# Minibinder variants against an Actinomycetes acylphosphatase

The target is an acylphosphatase from Actinomycetes.

Target sequence: MISKRVIASGDVQGVYYRDTCRSTAVRHGVRGWVRNLPDGSVEALFEGEPEAVERLVEWAHEGSPAAFVDDVQIFEQEPGGLEGFEVRPTPTPRR

Starting binder sequence: NRLLRKGIRITKKRMAKGRADYKPLKDKIQVVFNKQEEVDAAMEEQGATKELHKEMKTLDAIMDVLQLEKAPLKKKMKAHSKVLKALEKALQ

A model of the two together, with the target as the first chain:
Amino acid sequence: MISKRVIASGDVQGVYYRDTCRSTAVRHGVRGWVRNLPDGSVEALFEGEPEAVERLVEWAHEGSPAAFVDDVQIFEQEPGGLEGFEVRPTPTPRR
Amino acid sequence: NRLLRKGIRITKKRMAKGRADYKPLKDKIQVVFNKQEEVDAAMEEQGATKELHKEMKTLDAIMDVLQLEKAPLKKKMKAHSKVLKALEKALQ
């Protein structure tokens, strides 16, 4: 089991990126979460079998059909033992 | 460093223009994607009839064309993104 966090930048909000990410993750048995960030990027955490996690990271570079991904930053971390896959709210920047 | 901040501002404007140029294609892609999702849902509910398969094949072909139109815009935007990252790094 491995854990990777990605930040996808580009035209990635308002294009069903999060919904498509969740459905793709569930299809591959990947756990974690995805959320919009205030700067317009999308952040996701993928936990699961190494091959399945790598498929989600590869998917993140393409995104949903209308997405326009400029770049994907990838960070490795220790698995947190997450269950399921959820869409999380955007963290609120205070002004 | 005024020159670096000016370069960042110009590059961000070019990227914003690129996204505005993409918007009509983005809207078409979203319409086709929504229709693909509707056909998928019908297949799950009713089973994969010959009519639903044919409709999905047509939608997939249209989406393929739209994705080919998207590709050169994506390459141009990636080039701008690389320039922006280099300028931001230089400003650190």

All structures and outcomes here are computed with a structural model, so they are plausible predictions that no measurement has checked.

## The binder helices along the target loops

The first mutant carries K26F and N34F in binder helix 1, where K26 forms a salt bridge with target D11 and N34 grazes target Y16. It ranks far worse than the start, which remains the running best. The model cannot place it reliably. Phenylalanine cannot pair with aspartate as lysine does, a plausible cost, though N34F may contribute.

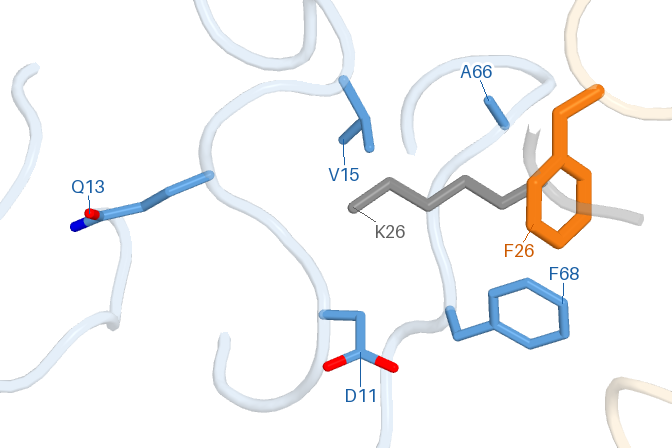
K26F is shown near target D11, V15 and A66, with the old side chain gray, the new one orange and the target residues blue. These views use one predicted model apiece and draw its polar contacts as dashes; the description keeps to bonds found in a majority of the models.

F33M replaces a ring lying against target Y16 and P65, while N34V alters the light contact with target Y16. The ranking is about the same, and neither is kept. Binder M33 holds both partners, V34 has no lasting contact, and K85 gains packing against target D71. A long hydrophobic chain seems able to stand in for the ring.

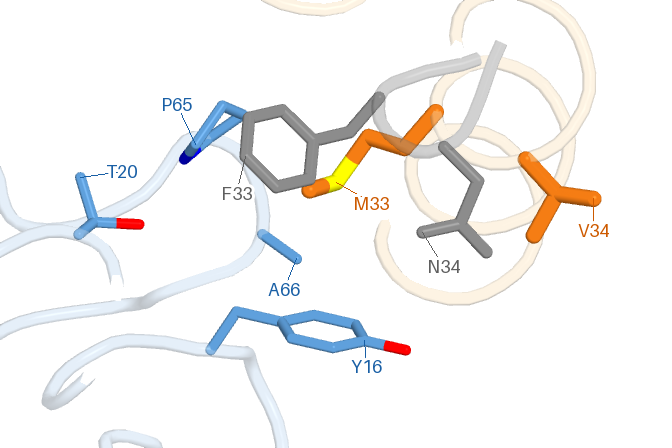
F33M and N34V are shown with target Y16, T20, P65 and A66.

Binder I29 rests on target P65 and A66, and binder K74 pairs with target E62 while lying against target F68. Together, I29T and K74Y are computed to be highly unfavorable. No dependable pose emerges, so the cause is uncertain: threonine brings polarity to a nonpolar contact, and tyrosine removes a charge.

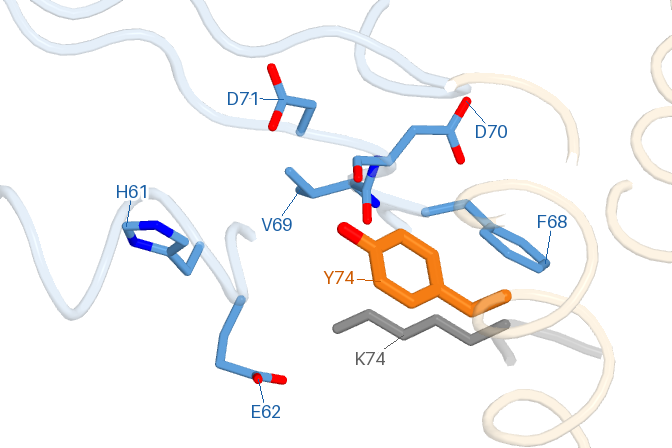
K74Y is shown near target H61, E62 and F68, with the mutant laid onto the earlier design's pose.

In helix 2, K50D changes a residue with no regular target contact, and S81R one that just reaches target D70. The modelled interaction is essentially unchanged, so the start stays the running best. Binder R81 lies against target D70 and forms a salt bridge, which may gain little where water competes for both charges.

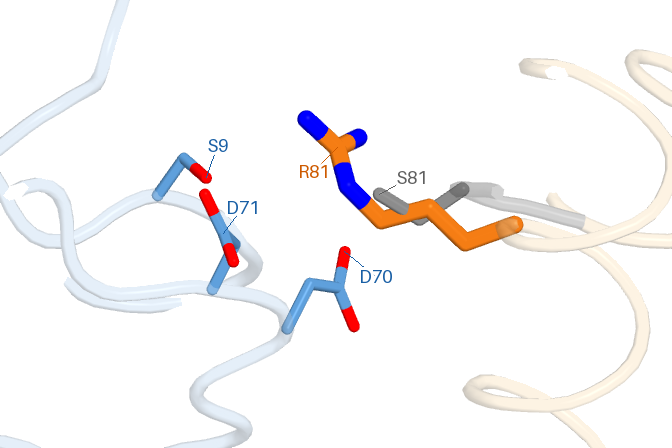
S81R is shown beside target S9, D70 and D71.

The next mutant combines I29A, at the contact with target P65 and A66, and D40A, at a position without a steady partner. It ranks far worse, and its placement is uncertain. Both mutants that shrink binder I29 fare badly, suggesting that its nonpolar bulk matters, although neither isolates it.

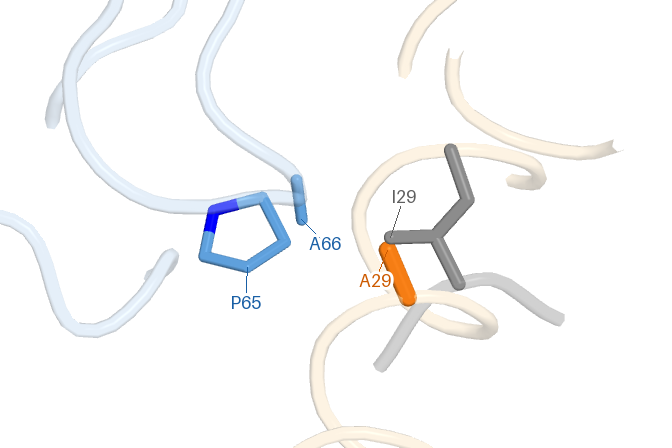
I29A is shown with target P65 and A66, with the mutant superimposed on the earlier design's pose.

M63V shortens a side chain touching target P65, and K74E reverses the charge paired with target E62. The modelled interaction gets much weaker, leaving no trustworthy pose. Repulsion between binder E74 and target E62 is one possible cause, and the shorter reach of valine is another.

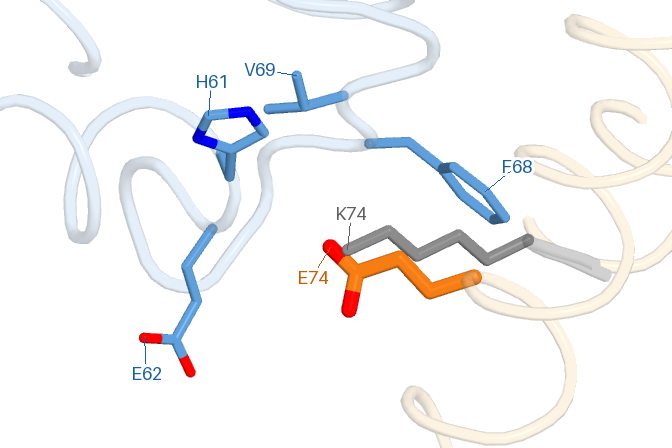
K74E is shown with target H61, E62, F68 and V69.

Binder K70 hydrogen-bonds to the backbone of target P65 and A67, while binder M77 leans on target F68. With K70G and M77R, the mutant ranks far worse and has no reliable docking arrangement. Glycine cannot make those side-chain bonds and may loosen the helix, while arginine puts charge at a hydrophobic contact.

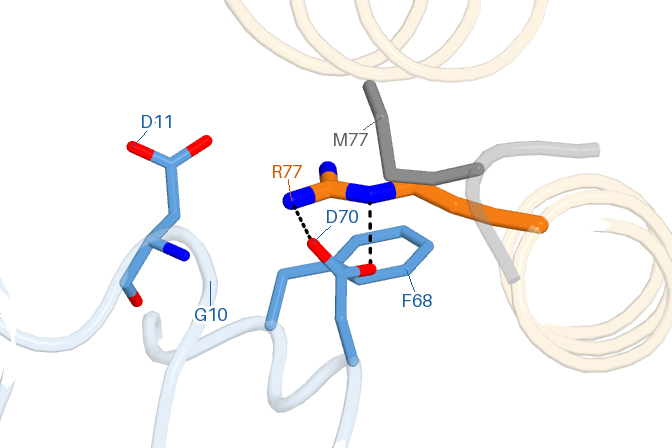
M77R is shown among target D11, F68 and D70.

## The flanks at target Y16 and D70

E37M changes a helix 1 residue with no consistent contact, and S81R again replaces the serine that skims target D70. This mutant ranks far better and becomes the running best, carrying both forward. Binder M37 settles against target Y16 and binder R81 against target D70, while binder K85 loses its salt bridge to target D71. Since S81R made little difference alongside K50D, methionine covering the tyrosine ring is the likelier cause, but E37M is not tested alone.

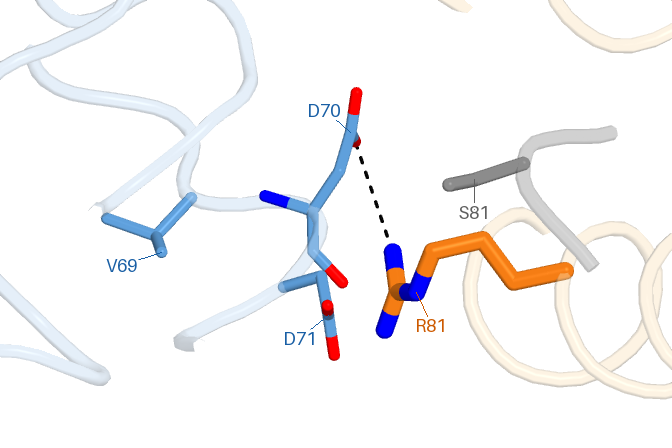
S81R is shown next to target V69, D70 and D71.

In the running best, binder N34 hydrogen-bonds to target Y16, and binder L73 contacts target F68. The pair N34Y and L73A is computed to be very unfavorable and is dropped. Binder Y34 only brushes target Y16, while A73 still meets target F68. The lost hydrogen bond and thinner hydrophobic cover could each be responsible.

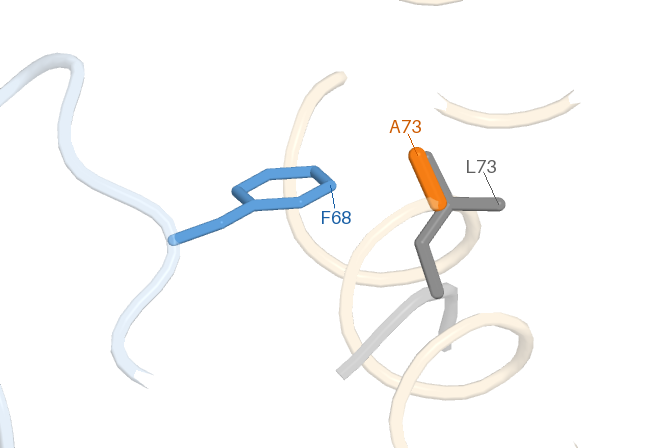
L73A is shown with target F68.

F33E puts an acid in place of the ring against target Y16 and P65, and R81K shortens the residue lying on target D70. The result ranks worse. Binder E33 keeps both neighbors, but K81 scarcely reaches target D70 and D71, and binder N34 loses its bond to target Y16. A carboxylate probably suits those rings poorly, though the other losses may count too.

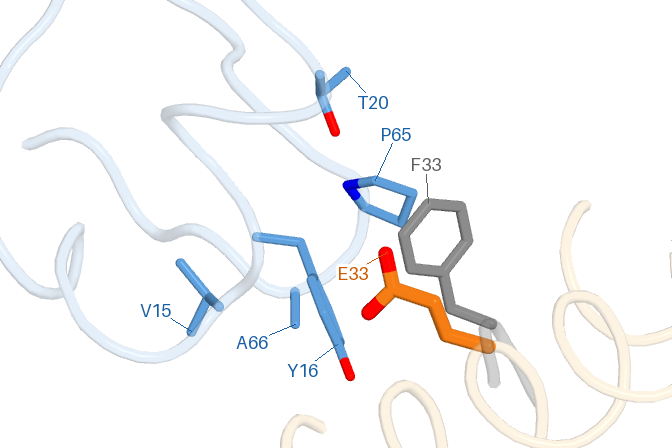
F33E is shown with target V15, Y16, P65 and A66.

F33L alters the same ring, together with Q67I, which replaces a hydrogen-bond donor to the backbone of target P65. The modelled interaction becomes far weaker. Binder L33 retains its partners and I67 touches target P65; binder K74 leaves target F68, and K85 regains its bridge to target D71. Isoleucine's side chain cannot make the backbone bond, a likely cost that cannot be separated from F33L.

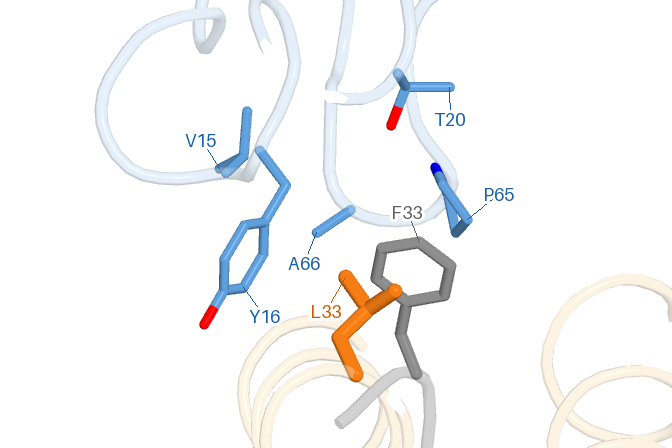
F33L is shown near target Y16, T20 and P65.

Binder R19 forms a salt bridge with target D70, and binder Y22 bonds to the backbone of target A66 while resting on target F68. A mutant with R19Y and Y22D ranks far worse. Binder Y19 touches target D11 and F68 and hydrogen-bonds to target D70. Binder D22 still meets target F68 but sits close to the like charge of target D11, and binder K70 loses its bond to target P65. Removing positive charge and adding negative charge probably clashes with this acidic patch.

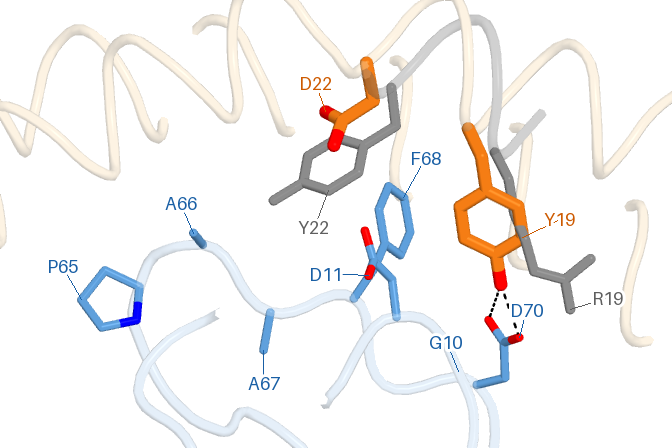
Y22D and R19Y are shown with target D11, A66, F68 and D70.

R19K changes the same partner of target D70, and F33E again replaces the ring on target Y16 and P65. The combination is computed to be strongly unfavorable. Binder E33 stays against both residues, but K19 finds no steady contact, and binder K26 loses its packing on target D11. Charge alone may be insufficient at position 19 without arginine's reach, although F33E confounds the comparison.

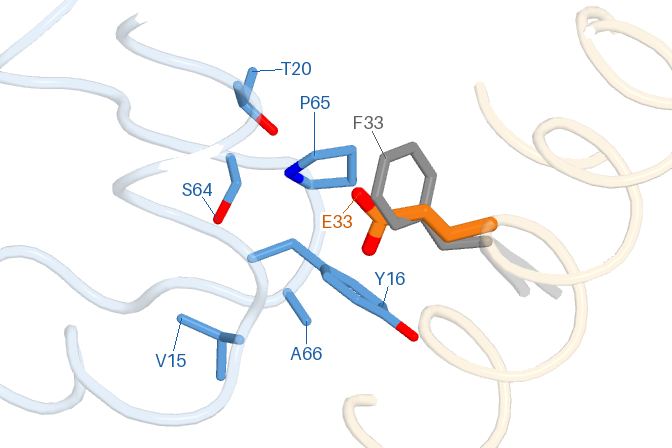
F33E is shown among target Y16, S64, P65 and A66.

L73Y enlarges a residue against target F68, and R81M removes the charge beside target D70. This mutant also ranks far worse, leaving the running best in place. Binder Y73 still contacts target F68, M81 lies on target D70 and D71, and K85 bridges to target D71 again. These contacts do not explain so large a drop.

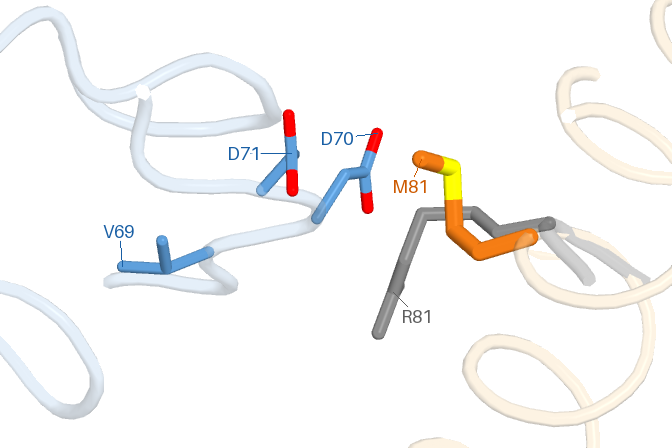
R81M is shown with target V69, D70 and D71.

## The surface around target V15, Y16 and P65

Q30L and N34E sit a turn apart on helix 1. Binder Q30 bonds to the backbone of target G14 and touches target V15 and A66, while binder N34 bonds to target Y16. The modelled interaction gets stronger, and both substitutions enter the running best. Binder L30 gives up the backbone bond but spans target V15, Y16 and A66, and E34 both hydrogen-bonds to and lies against target Y16. Fuller enclosure of that tyrosine may explain the pair's gain.

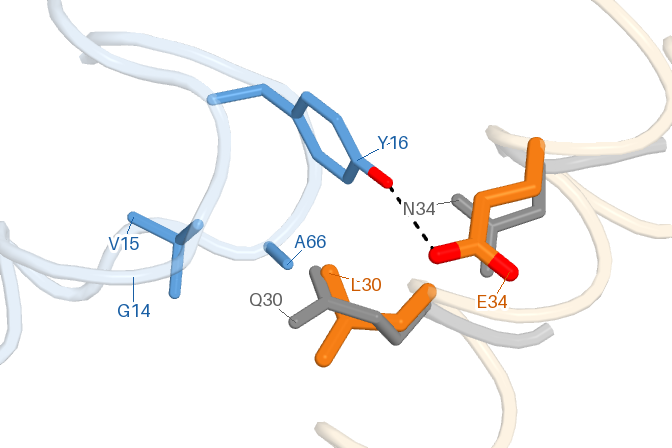
Q30L and N34E are shown with target G14, V15, Y16 and A66.

K26R alters the salt-bridge partner of target D11, and I29W enlarges the residue on target P65 and A66. The mutant ranks far worse, with no convincing pose. Because arginine keeps the charge, crowding by tryptophan is a reasonable suspicion, but neither substitution is isolated.

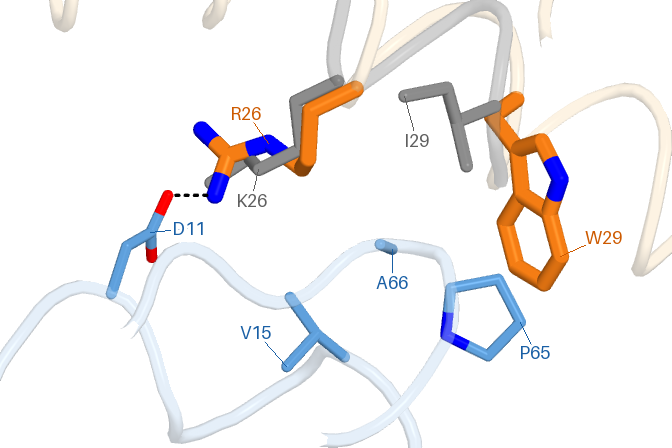
K26R and I29W are shown near target D11, V15, P65 and A66.

Binder M37 covers target Y16, and binder Q67 bonds to the backbone of target P65. Introducing M37Y and Q67Y is computed to be unfavorable. Binder Y37 has no persistent contact, and Y67 touches target P65 without the hydrogen bond. The rigid rings may be unable to follow the paths of the flexible chains they replace.

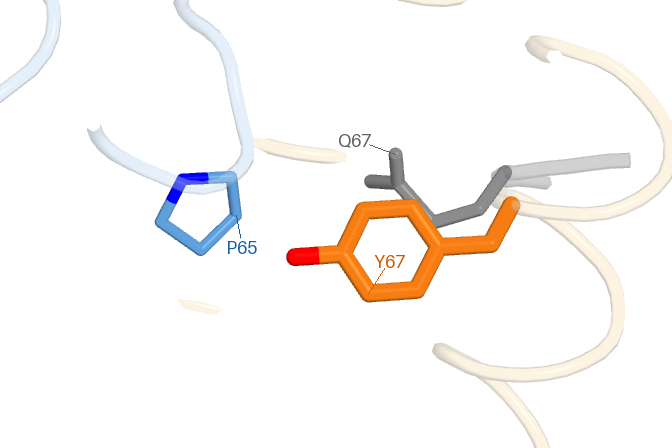
Q67Y is shown beside target P65.

## The edge at target F68 and D11

G18V in helix 1 and L68G in helix 2 change binder residues that have no steady contact with the target. The mutant ranks better, and both substitutions are carried forward. Binder V18 makes only glancing contact with target F68, and G68 stays out of the interface. Replacing a glycine might steady helix 1, but helix 2 acquires one, and the contacts offer little explanation.

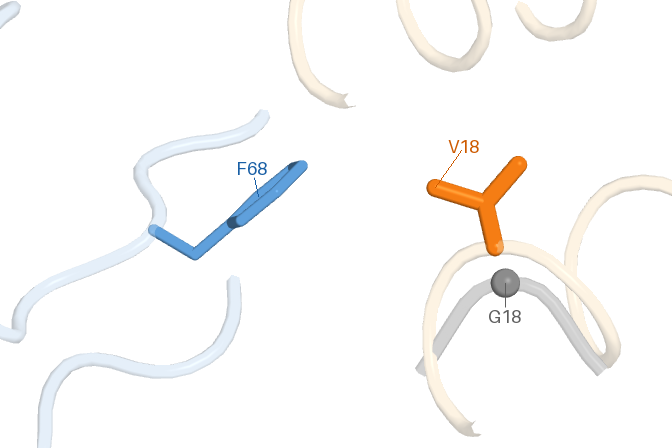
G18V is shown with target F68.

Y22R replaces the tyrosine that bonds to target A66 and rests on target F68, while M37Q replaces the methionine on target Y16. The mutant ranks about level with the running best and is not adopted. Binder R22 bridges to target D11 and D70 and still touches target F68, whereas Q37 hardly reaches target Y16. Binder R81 gains a bridge to target D71, but K26 lets go of target D11 and M77 of target F68. Gains and losses may cancel.

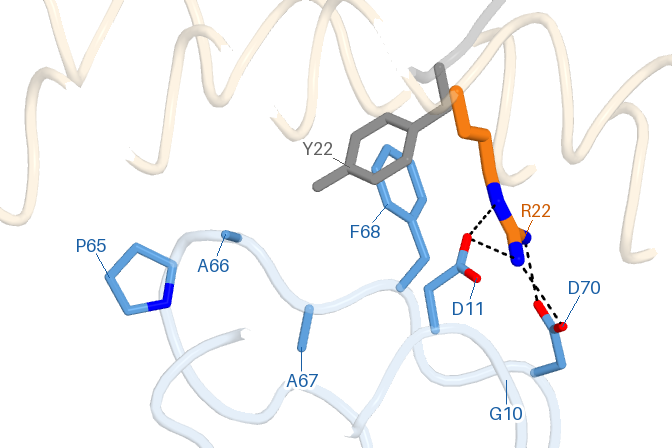
Y22R is shown among target D11, A66, F68 and D70.

## The whole interface

The best design overall is the mutant that adds G18V and L68G to Q30L, N34E, E37M and S81R. It ranks far better than the start, and its interface is predicted with confidence.

Final binder sequence: NRLLRKGIRITKKRMAKVRADYKPLKDKILVVFEKQMEVDAAMEEQGATKELHKEMKTLDAIMDVLQGEKAPLKKKMKAHRKVLKALEKALQ

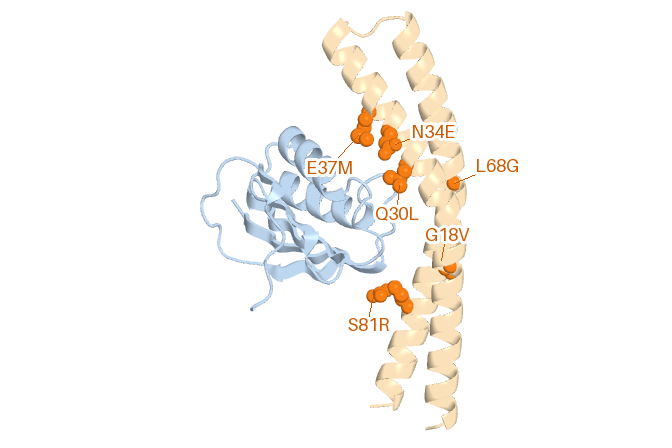
The final complex is shown with the target pale blue, the binder pale orange and the side chains that differ from the start as orange spheres.

The predictions favor hydrophobic cover over the target loop from P65 to F68, supplied by binder I29, F33, M63, L73 and M77. They also favor hydrogen-bond donors for that loop's backbone, here binder Y22, Q67 and K70. Around target Y16, the preferred arrangement combines nonpolar binder L30, F33 and M37 with a hydrogen-bonding E34, and methionine appears tolerable at position 33.

Along the target's acidic edge, the model prefers long basic side chains: binder R19 and R81 at target D70, and binder K26 at target D11. Binder K74, initially paired with target E62, ends up bonding to the backbone of target H61 while still lying on target F68. Extra salt bridges do not necessarily improve the ranking.

Since substitutions come in pairs, cautions about single positions remain inferences. The predictions lean against shrinking or greatly enlarging binder I29, placing acids at binder positions 22, 33 or 74, removing the basic residues along the acidic edge, and trading hydrogen bonds to the backbone of target P65 through A67 for packing alone.